# Mutating a minibinder against alpha-ribazole phosphatase

Target, alpha-ribazole phosphatase from Bacillota (possibly one domain): MIKLYLARHGETDGNAQQWYQGSTDMPLNRRGIEQANCLSEFLKDVPFAAVYSSTLSRAKKTAEIVAAPHGLPVETHKELMEINFGLWEGHTYKEITEQWPGEIEAFYDSNGTMPAHGGESFAQVKERAGKKTRELLAGHHDGDAVLIAAHGATIRCILFDLLGLDLTRIWCFQQYNTAFNIIEYYGEKNVMTLMNCTNHLEGMTGYQAQWEDMDSL

Starting binder, 88 residues: NYQEELDAQFSEFLSAVDAKIQKLADEKTDDPKELKRQLKILNILEEMMYEQIDIYAAAGGDDTHIPRILRVHKKLKELKAEIEEKLA

Modelled complex:
């Protein structure tokens, strides 16, 4: 059995006017680095045999921070990149709904088969990321622990591939920044033993949203 | 965990918008003055949705809310279209 750790990258210096990052290479922000440092401290005693990541800098940097106490290099793979949202990348939700009316709805109603406008479908991500993950794990021995750092859609697709789950359920699973999952990999009958763990973040303070009282309208 | 707080705040916002849309729909008026008032409120709600969606995304919000955003926004747009047809 190989113990697979799947972790989402830390927060990026994204802007409030971009709903989808996708394949756009956005770096970690200050909070994202702090999250990755917390994850690194939390996982420092795990005997990782290897650390892998997406080629995108936010995932690579998260992986490097976690790998550092282990003295391990990070091996990057393009097949672990986030879903390509195509022409939707760099736009707000408002801009997308105005420029391509009905397309977001159709994408999310397609059960993972419809690609984003000029981009990828969830089925395409599952195929490339699931295949690469199985390829990487085949190079390891029983008892090895392995870390993969990737992205929200990519991690969900890997999980669904390894667990044999239907993509119609892809929205049932949360994946927070630097959250990690643990899968016991046996090949065919894999077992998720931990999902969306953020225990390493218990001391971090959050953001508060505010809005007008609906009754005043 | 602050990400859970962010999710809870955004979920509460979506619930409040949905409830306001339903309240307007339940008024069932044909009075042009009241229909114009309702349309003004719906336009304000839509702009609030755009603003809060952008804030949620920028703070690292998770994709699990997307289906609900789409359902609430669809409900809003459908009521706007109904009102606009009555005013035409």

The site includes target aromatics Trp19, Tyr93, Tyr108, Tyr176 and Tyr207, and the target's basic pair Arg8 and Arg156. The binder meets it with three helices and the loop between helices 2 and 3. All structures and binding outcomes here are computed, not measured.

Each candidate is made from the template, the best design so far. Residues belong to the binder unless marked as the target's.

## 1. Tyr2 to Gln, Lys20 to Arg, Leu45 to Lys

For this variant, the predicted strength of binding persists. In helix 1, Gln2 gives up the tyrosine's hydrogen bonds to target Glu11, Arg31 and Gln35, while Arg20 stays peripheral. Lys45 in helix 2 bonds to the backbone of target Met214, perhaps compensating. The starting design remains the template.

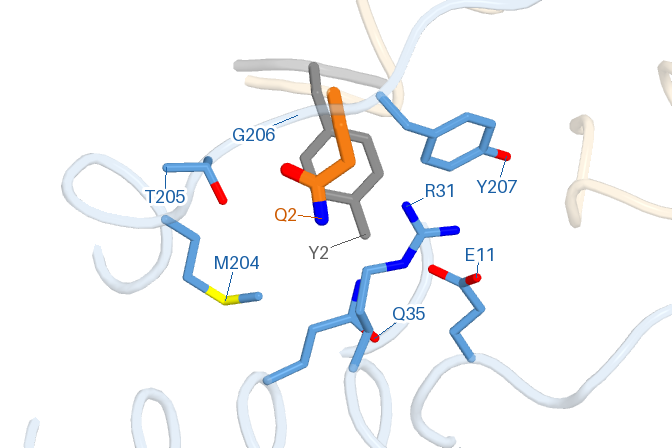
Tyr2 (gray) to Gln (orange), with target residues in blue, including Glu11, Arg31 and Gln35. Dashes in these pictures mark polar contacts in a single prediction; the description keeps to bonds found in a majority of the models.

## 2. Met48 to Arg, Ala59 to Asn

Consider these helix 2 mutations: relative to the template, predicted affinity is raised. Met48 lies against target Glu212, and arginine adds a salt bridge to that carboxylate. Asn59 rests on target Tyr207, as alanine does. The charge pairing may help, but neither mutation is tested alone. Both enter the template.

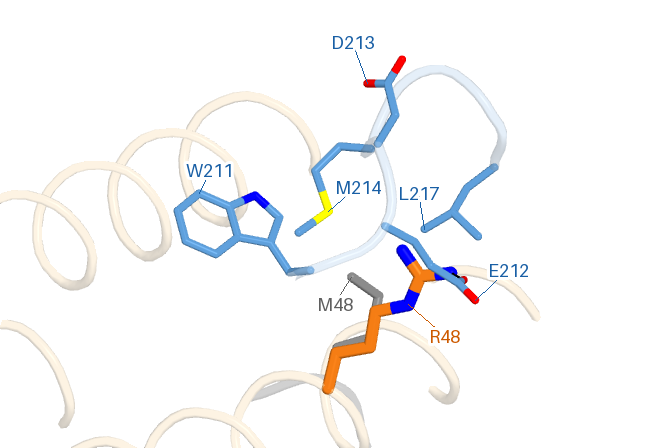
Met48 to Arg, beside target Glu212, Met214 and Leu217.

## 3. Tyr2 to Glu, Ile55 to Thr, Ala58 to Leu

Modelled against the target, this variant shows a loss in affinity. Glu2 pairs with target Arg31 but replaces a hydrogen bond to target Glu11 with likely repulsion. In helix 2, Thr55 still meets target Tyr207, and Leu58 reaches target Gly14 and Asn15. The template stands.

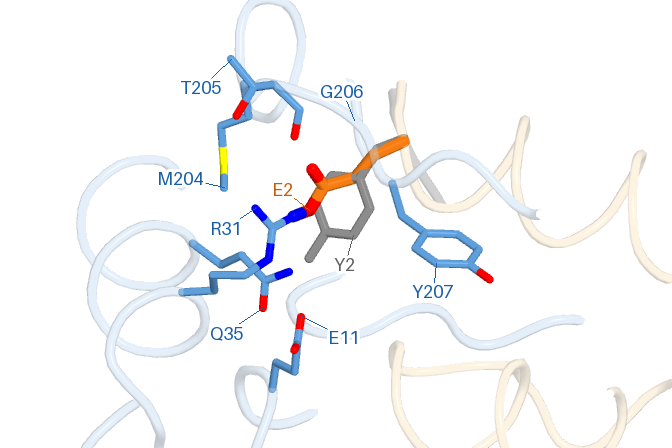
Tyr2 to Glu, near target Glu11 and Arg31.

## 4. Ala58 to Tyr, Asn59 to Ile

For this pair, predicted binding weakens. Tyr58 adds a hydrogen bond to target Tyr207, which Ile59 also touches. Further along helix 2, Leu45 loses target Met214 and Arg48 loses target Leu217, so the added bulk may shift the helix. Neither mutation is kept.

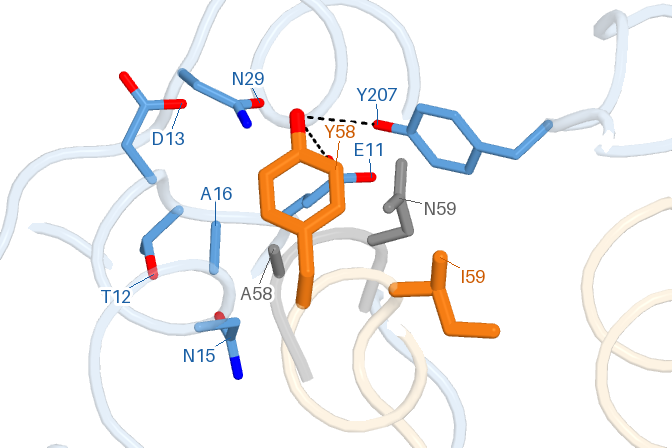
Ala58 to Tyr and Asn59 to Ile, by target Asn15, Ala16 and Tyr207.

## 5. Arg48 to Lys, Ala57 to Phe, Lys77 to Arg

With these mutations, computed affinity is neither raised nor lowered. The swaps preserve charge, so Lys48 still pairs with target Glu212, and Arg77 in helix 3 with target Glu105. Phe57 packs against target Trp19 without evident net benefit. The template is unchanged.

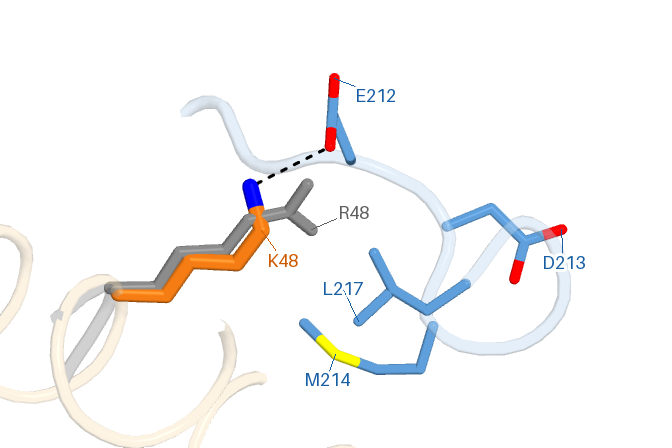
Arg48 to Lys, near target Glu212 and Leu217.

## 6. Ile55 to Ala, Ala57 to Ser, Ile69 to Met

This candidate shows no change in predicted affinity. Ala55 largely withdraws from target Tyr207, which a new hydrogen bond from Ser57 to target Trp19 may offset. Met69 in helix 3 maintains the contact with target Tyr93. Nothing carries forward.

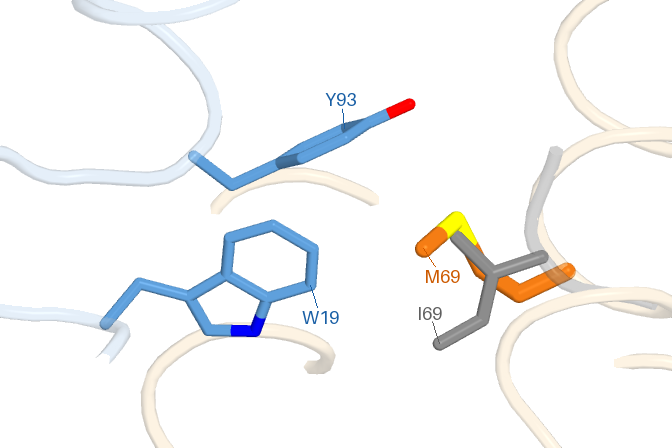
Ile69 to Met, with target Trp19 and Tyr93.

## 7. Gln9 to Phe, Ala57 to Gln, Asp63 to Gln

For this variant, the predicted strength of binding grows. Phe9 in helix 1 trades a backbone hydrogen bond with target Ala209 for packing that extends to target Tyr207. Where alanine only grazes the target, Gln57 bonds to the backbone of target Ala16 and Trp19. In the loop, Gln63 stays against target Trp171 and adds hydrogen bonds to target Tyr108 and the target Trp19 backbone. Long amides plausibly suit these polar groups, though the credit cannot be divided. All three join the template.

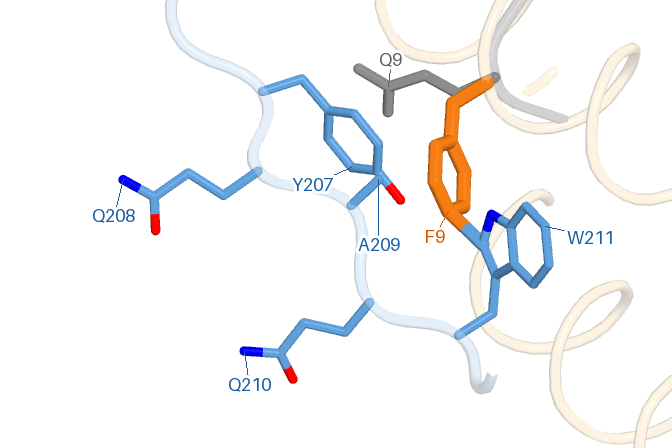
Gln9 to Phe, beside target Tyr207 and Ala209.

## 8. Gln3 to Asn, Lys77 to Arg

Consider these conservative swaps: expected affinity is lowered. The shorter Asn3 in helix 1 loses the hydrogen bond to the backbone of target Asn177, and nearby Tyr2 and Glu5 also lose bonds to the target backbone. Arg77 retains the salt bridge, as in candidate 5, making position 3 the likelier cause. The template stays.

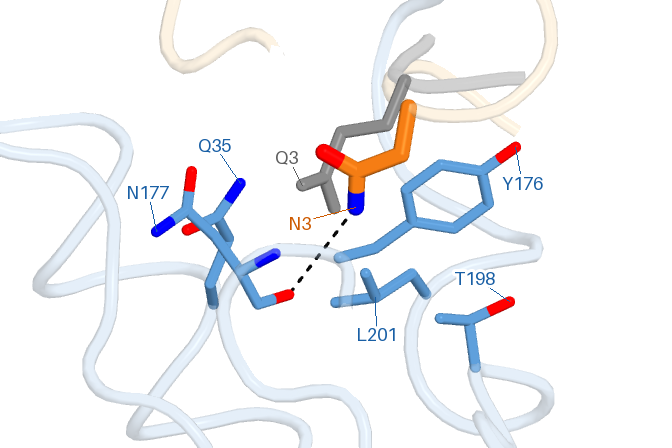
Gln3 to Asn, near target Tyr176 and Asn177.

## 9. Lys20 to Phe, Ile66 to Leu, Leu70 to Asn

This candidate shows a large loss in predicted affinity and is dropped. It cannot be placed reliably on the target, so its contacts are unknown. In the template, Lys20 touches target Met214, while Ile66 and Leu70 in helix 3 cover target Trp19, Tyr93, Ile104 and Tyr108. A polar Asn70 may suit that hydrophobic patch poorly.

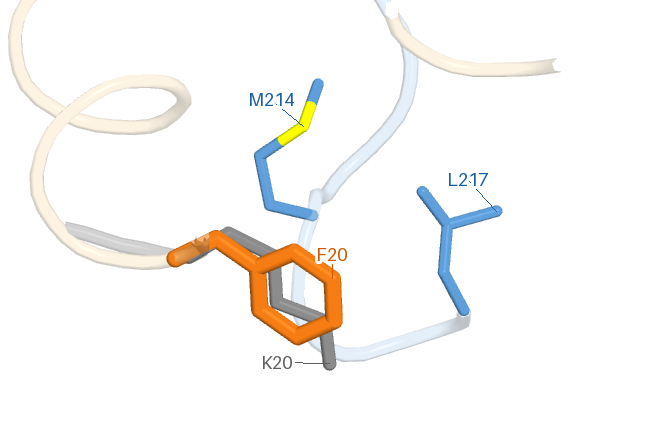
Lys20 to Phe, overlaid on the template's pose near target Met214 and Leu217.

## 10. Arg48 to Gln, Thr64 to Ser

For this variant, modelled binding strength shrinks. Gln48 forfeits the salt bridge and most contact with target Glu212. In the loop, Ser64 lacks threonine's methyl and only brushes target Gln174. Either loss could matter, and neither mutation is retained.

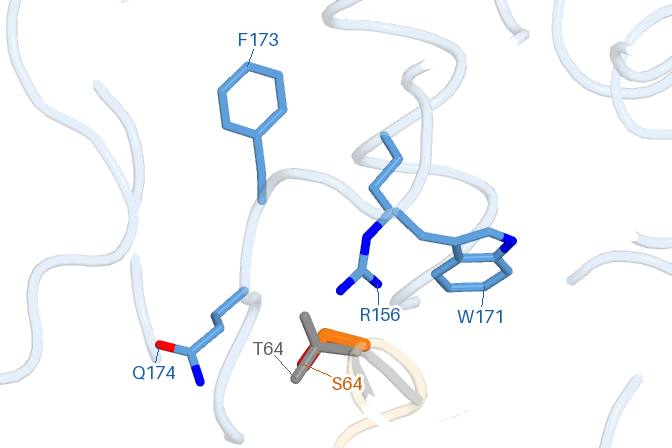
Thr64 to Ser, near target Trp171 and Gln174.

## 11. Arg48 to Gln, Pro67 to His

Relative to the template, this pair leaves predicted affinity about level. Gln48 touches target Glu212 without a salt bridge. His67 in helix 3 keeps proline's contact with target Trp171 and adds target Tyr108, so its ring may make up the difference. The template holds.

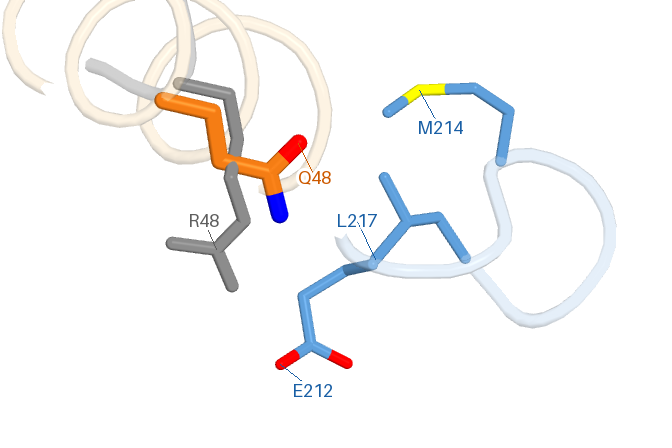
Arg48 to Gln, beside target Glu212 and Met214.

## 12. Arg48 to Gln, Pro67 to His, Glu84 to Lys

Modelled against the target, this variant gives no change in affinity. Gln48 now hydrogen-bonds to target Glu212, and His67 packs as in candidate 11. The only addition, a charge reversal at position 84 in helix 3, makes no lasting target contact and appears neutral. None is adopted.

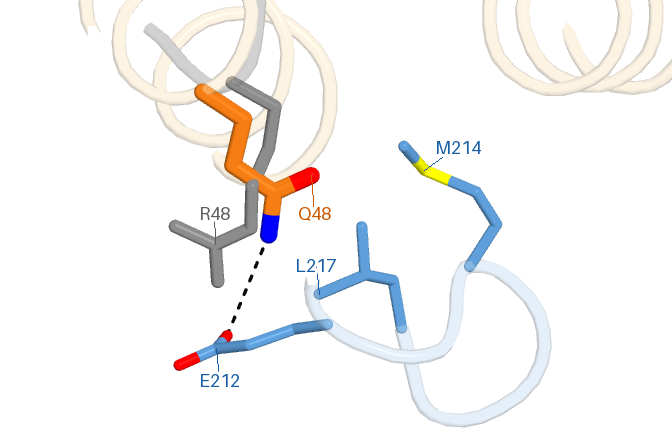
Arg48 to Gln, with target Glu212, Met214 and Leu217.

## 13. Glu47 to Arg, Asp62 to Asn

For this pair, predicted binding strength falls sharply. Arg47 in helix 2 loses the salt bridge to target Lys94. In the loop, Asn62 exchanges salt bridges with target Arg8 and Arg156 for a hydrogen bond to target Gln174. Lost charge pairing probably explains the fall, though each acid's share is unknown. The template keeps both acids.

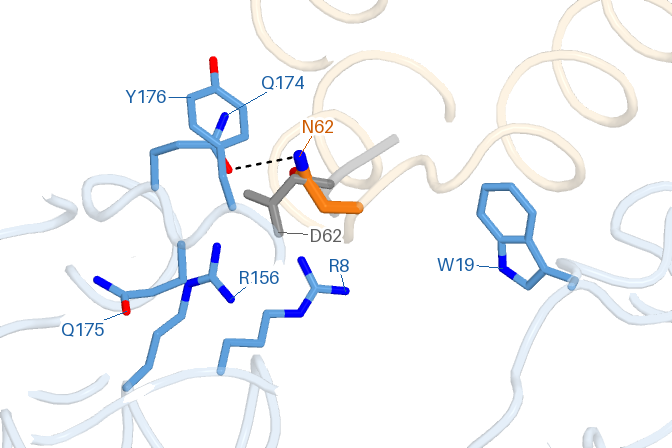
Asp62 to Asn, near target Arg8, Arg156 and Gln174.

## 14. Gln3 to Asn, Glu4 to Ile, Gly60 to Ala

With these mutations, computed affinity is greatly lowered. Asn3 again misses target Asn177, and Ile4 leaves target Tyr176. Ala60 loses glycine's backbone hydrogen bond to target Gln18, possibly because the loop needs glycine's flexibility. The candidate is discarded.

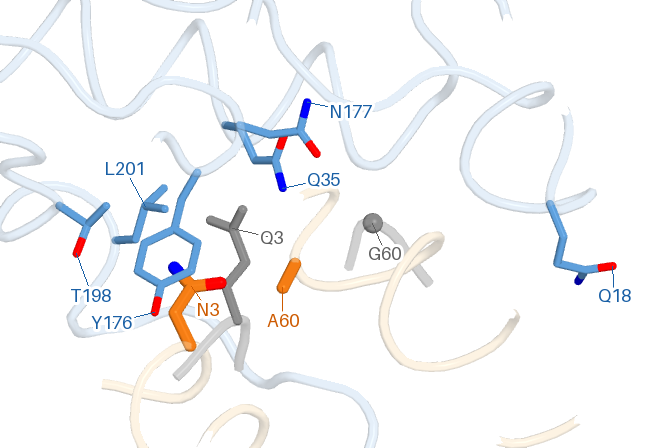
Gln3 to Asn and Gly60 to Ala, by target Gln18, Tyr176 and Asn177.

## 15. Glu4 to Gln, Leu6 to Val

This helix 1 variant shows essentially no change in predicted affinity. Gln4 still lies against target Tyr176 and Val6 against target Tyr207, suggesting that neither glutamate's charge nor leucine's length is essential. The template is retained.

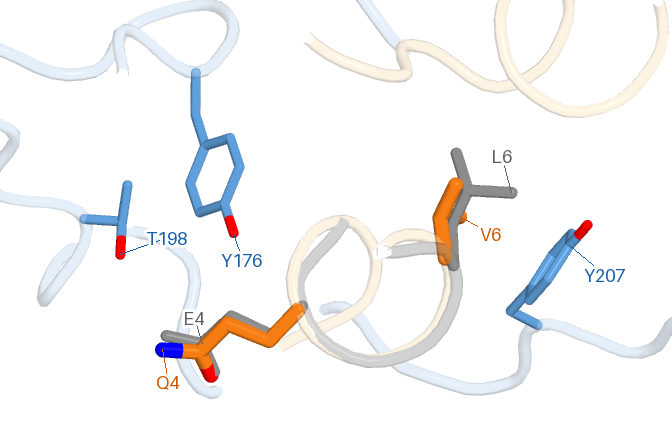
Glu4 to Gln and Leu6 to Val, with target Tyr176 and Tyr207.

## The resulting design

Candidate 7 is predicted to be best overall, differing from the start by Phe9, Arg48, Gln57, Asn59 and Gln63.

Its sequence: NYQEELDAFFSEFLSAVDAKIQKLADEKTDDPKELKRQLKILNILEERMYEQIDIYQANGGDQTHIPRILRVHKKLKELKAEIEEKLA

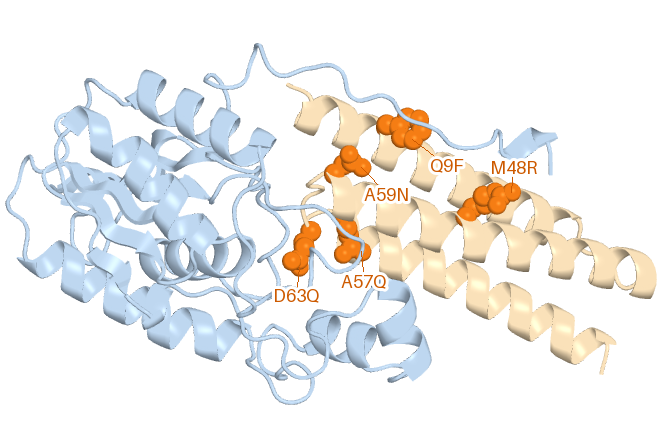
The final complex, with the target pale blue, the binder pale orange and mutated side chains as orange spheres.

## What this target wants

The predictions favor acids at binder positions 47 and 62, facing target Lys94 and the target's Arg8 and Arg156 respectively, and hydrophobic side chains at 66 and 70 over the aromatic patch. They also favor glutamine's reach at 3, glycine at 60 and, as a set, an aromatic at 9 with long amides at 57 and 63. Arg48 is favored alongside Asn59, although lysine or glutamine at 48 is tolerated in some combinations.

They disfavor removing both acids, an acid at 2, bulky residues at 58, a polar residue at 70 and shorter side chains at 3 or 64. Each of these warnings is inferred from mutations made in combination.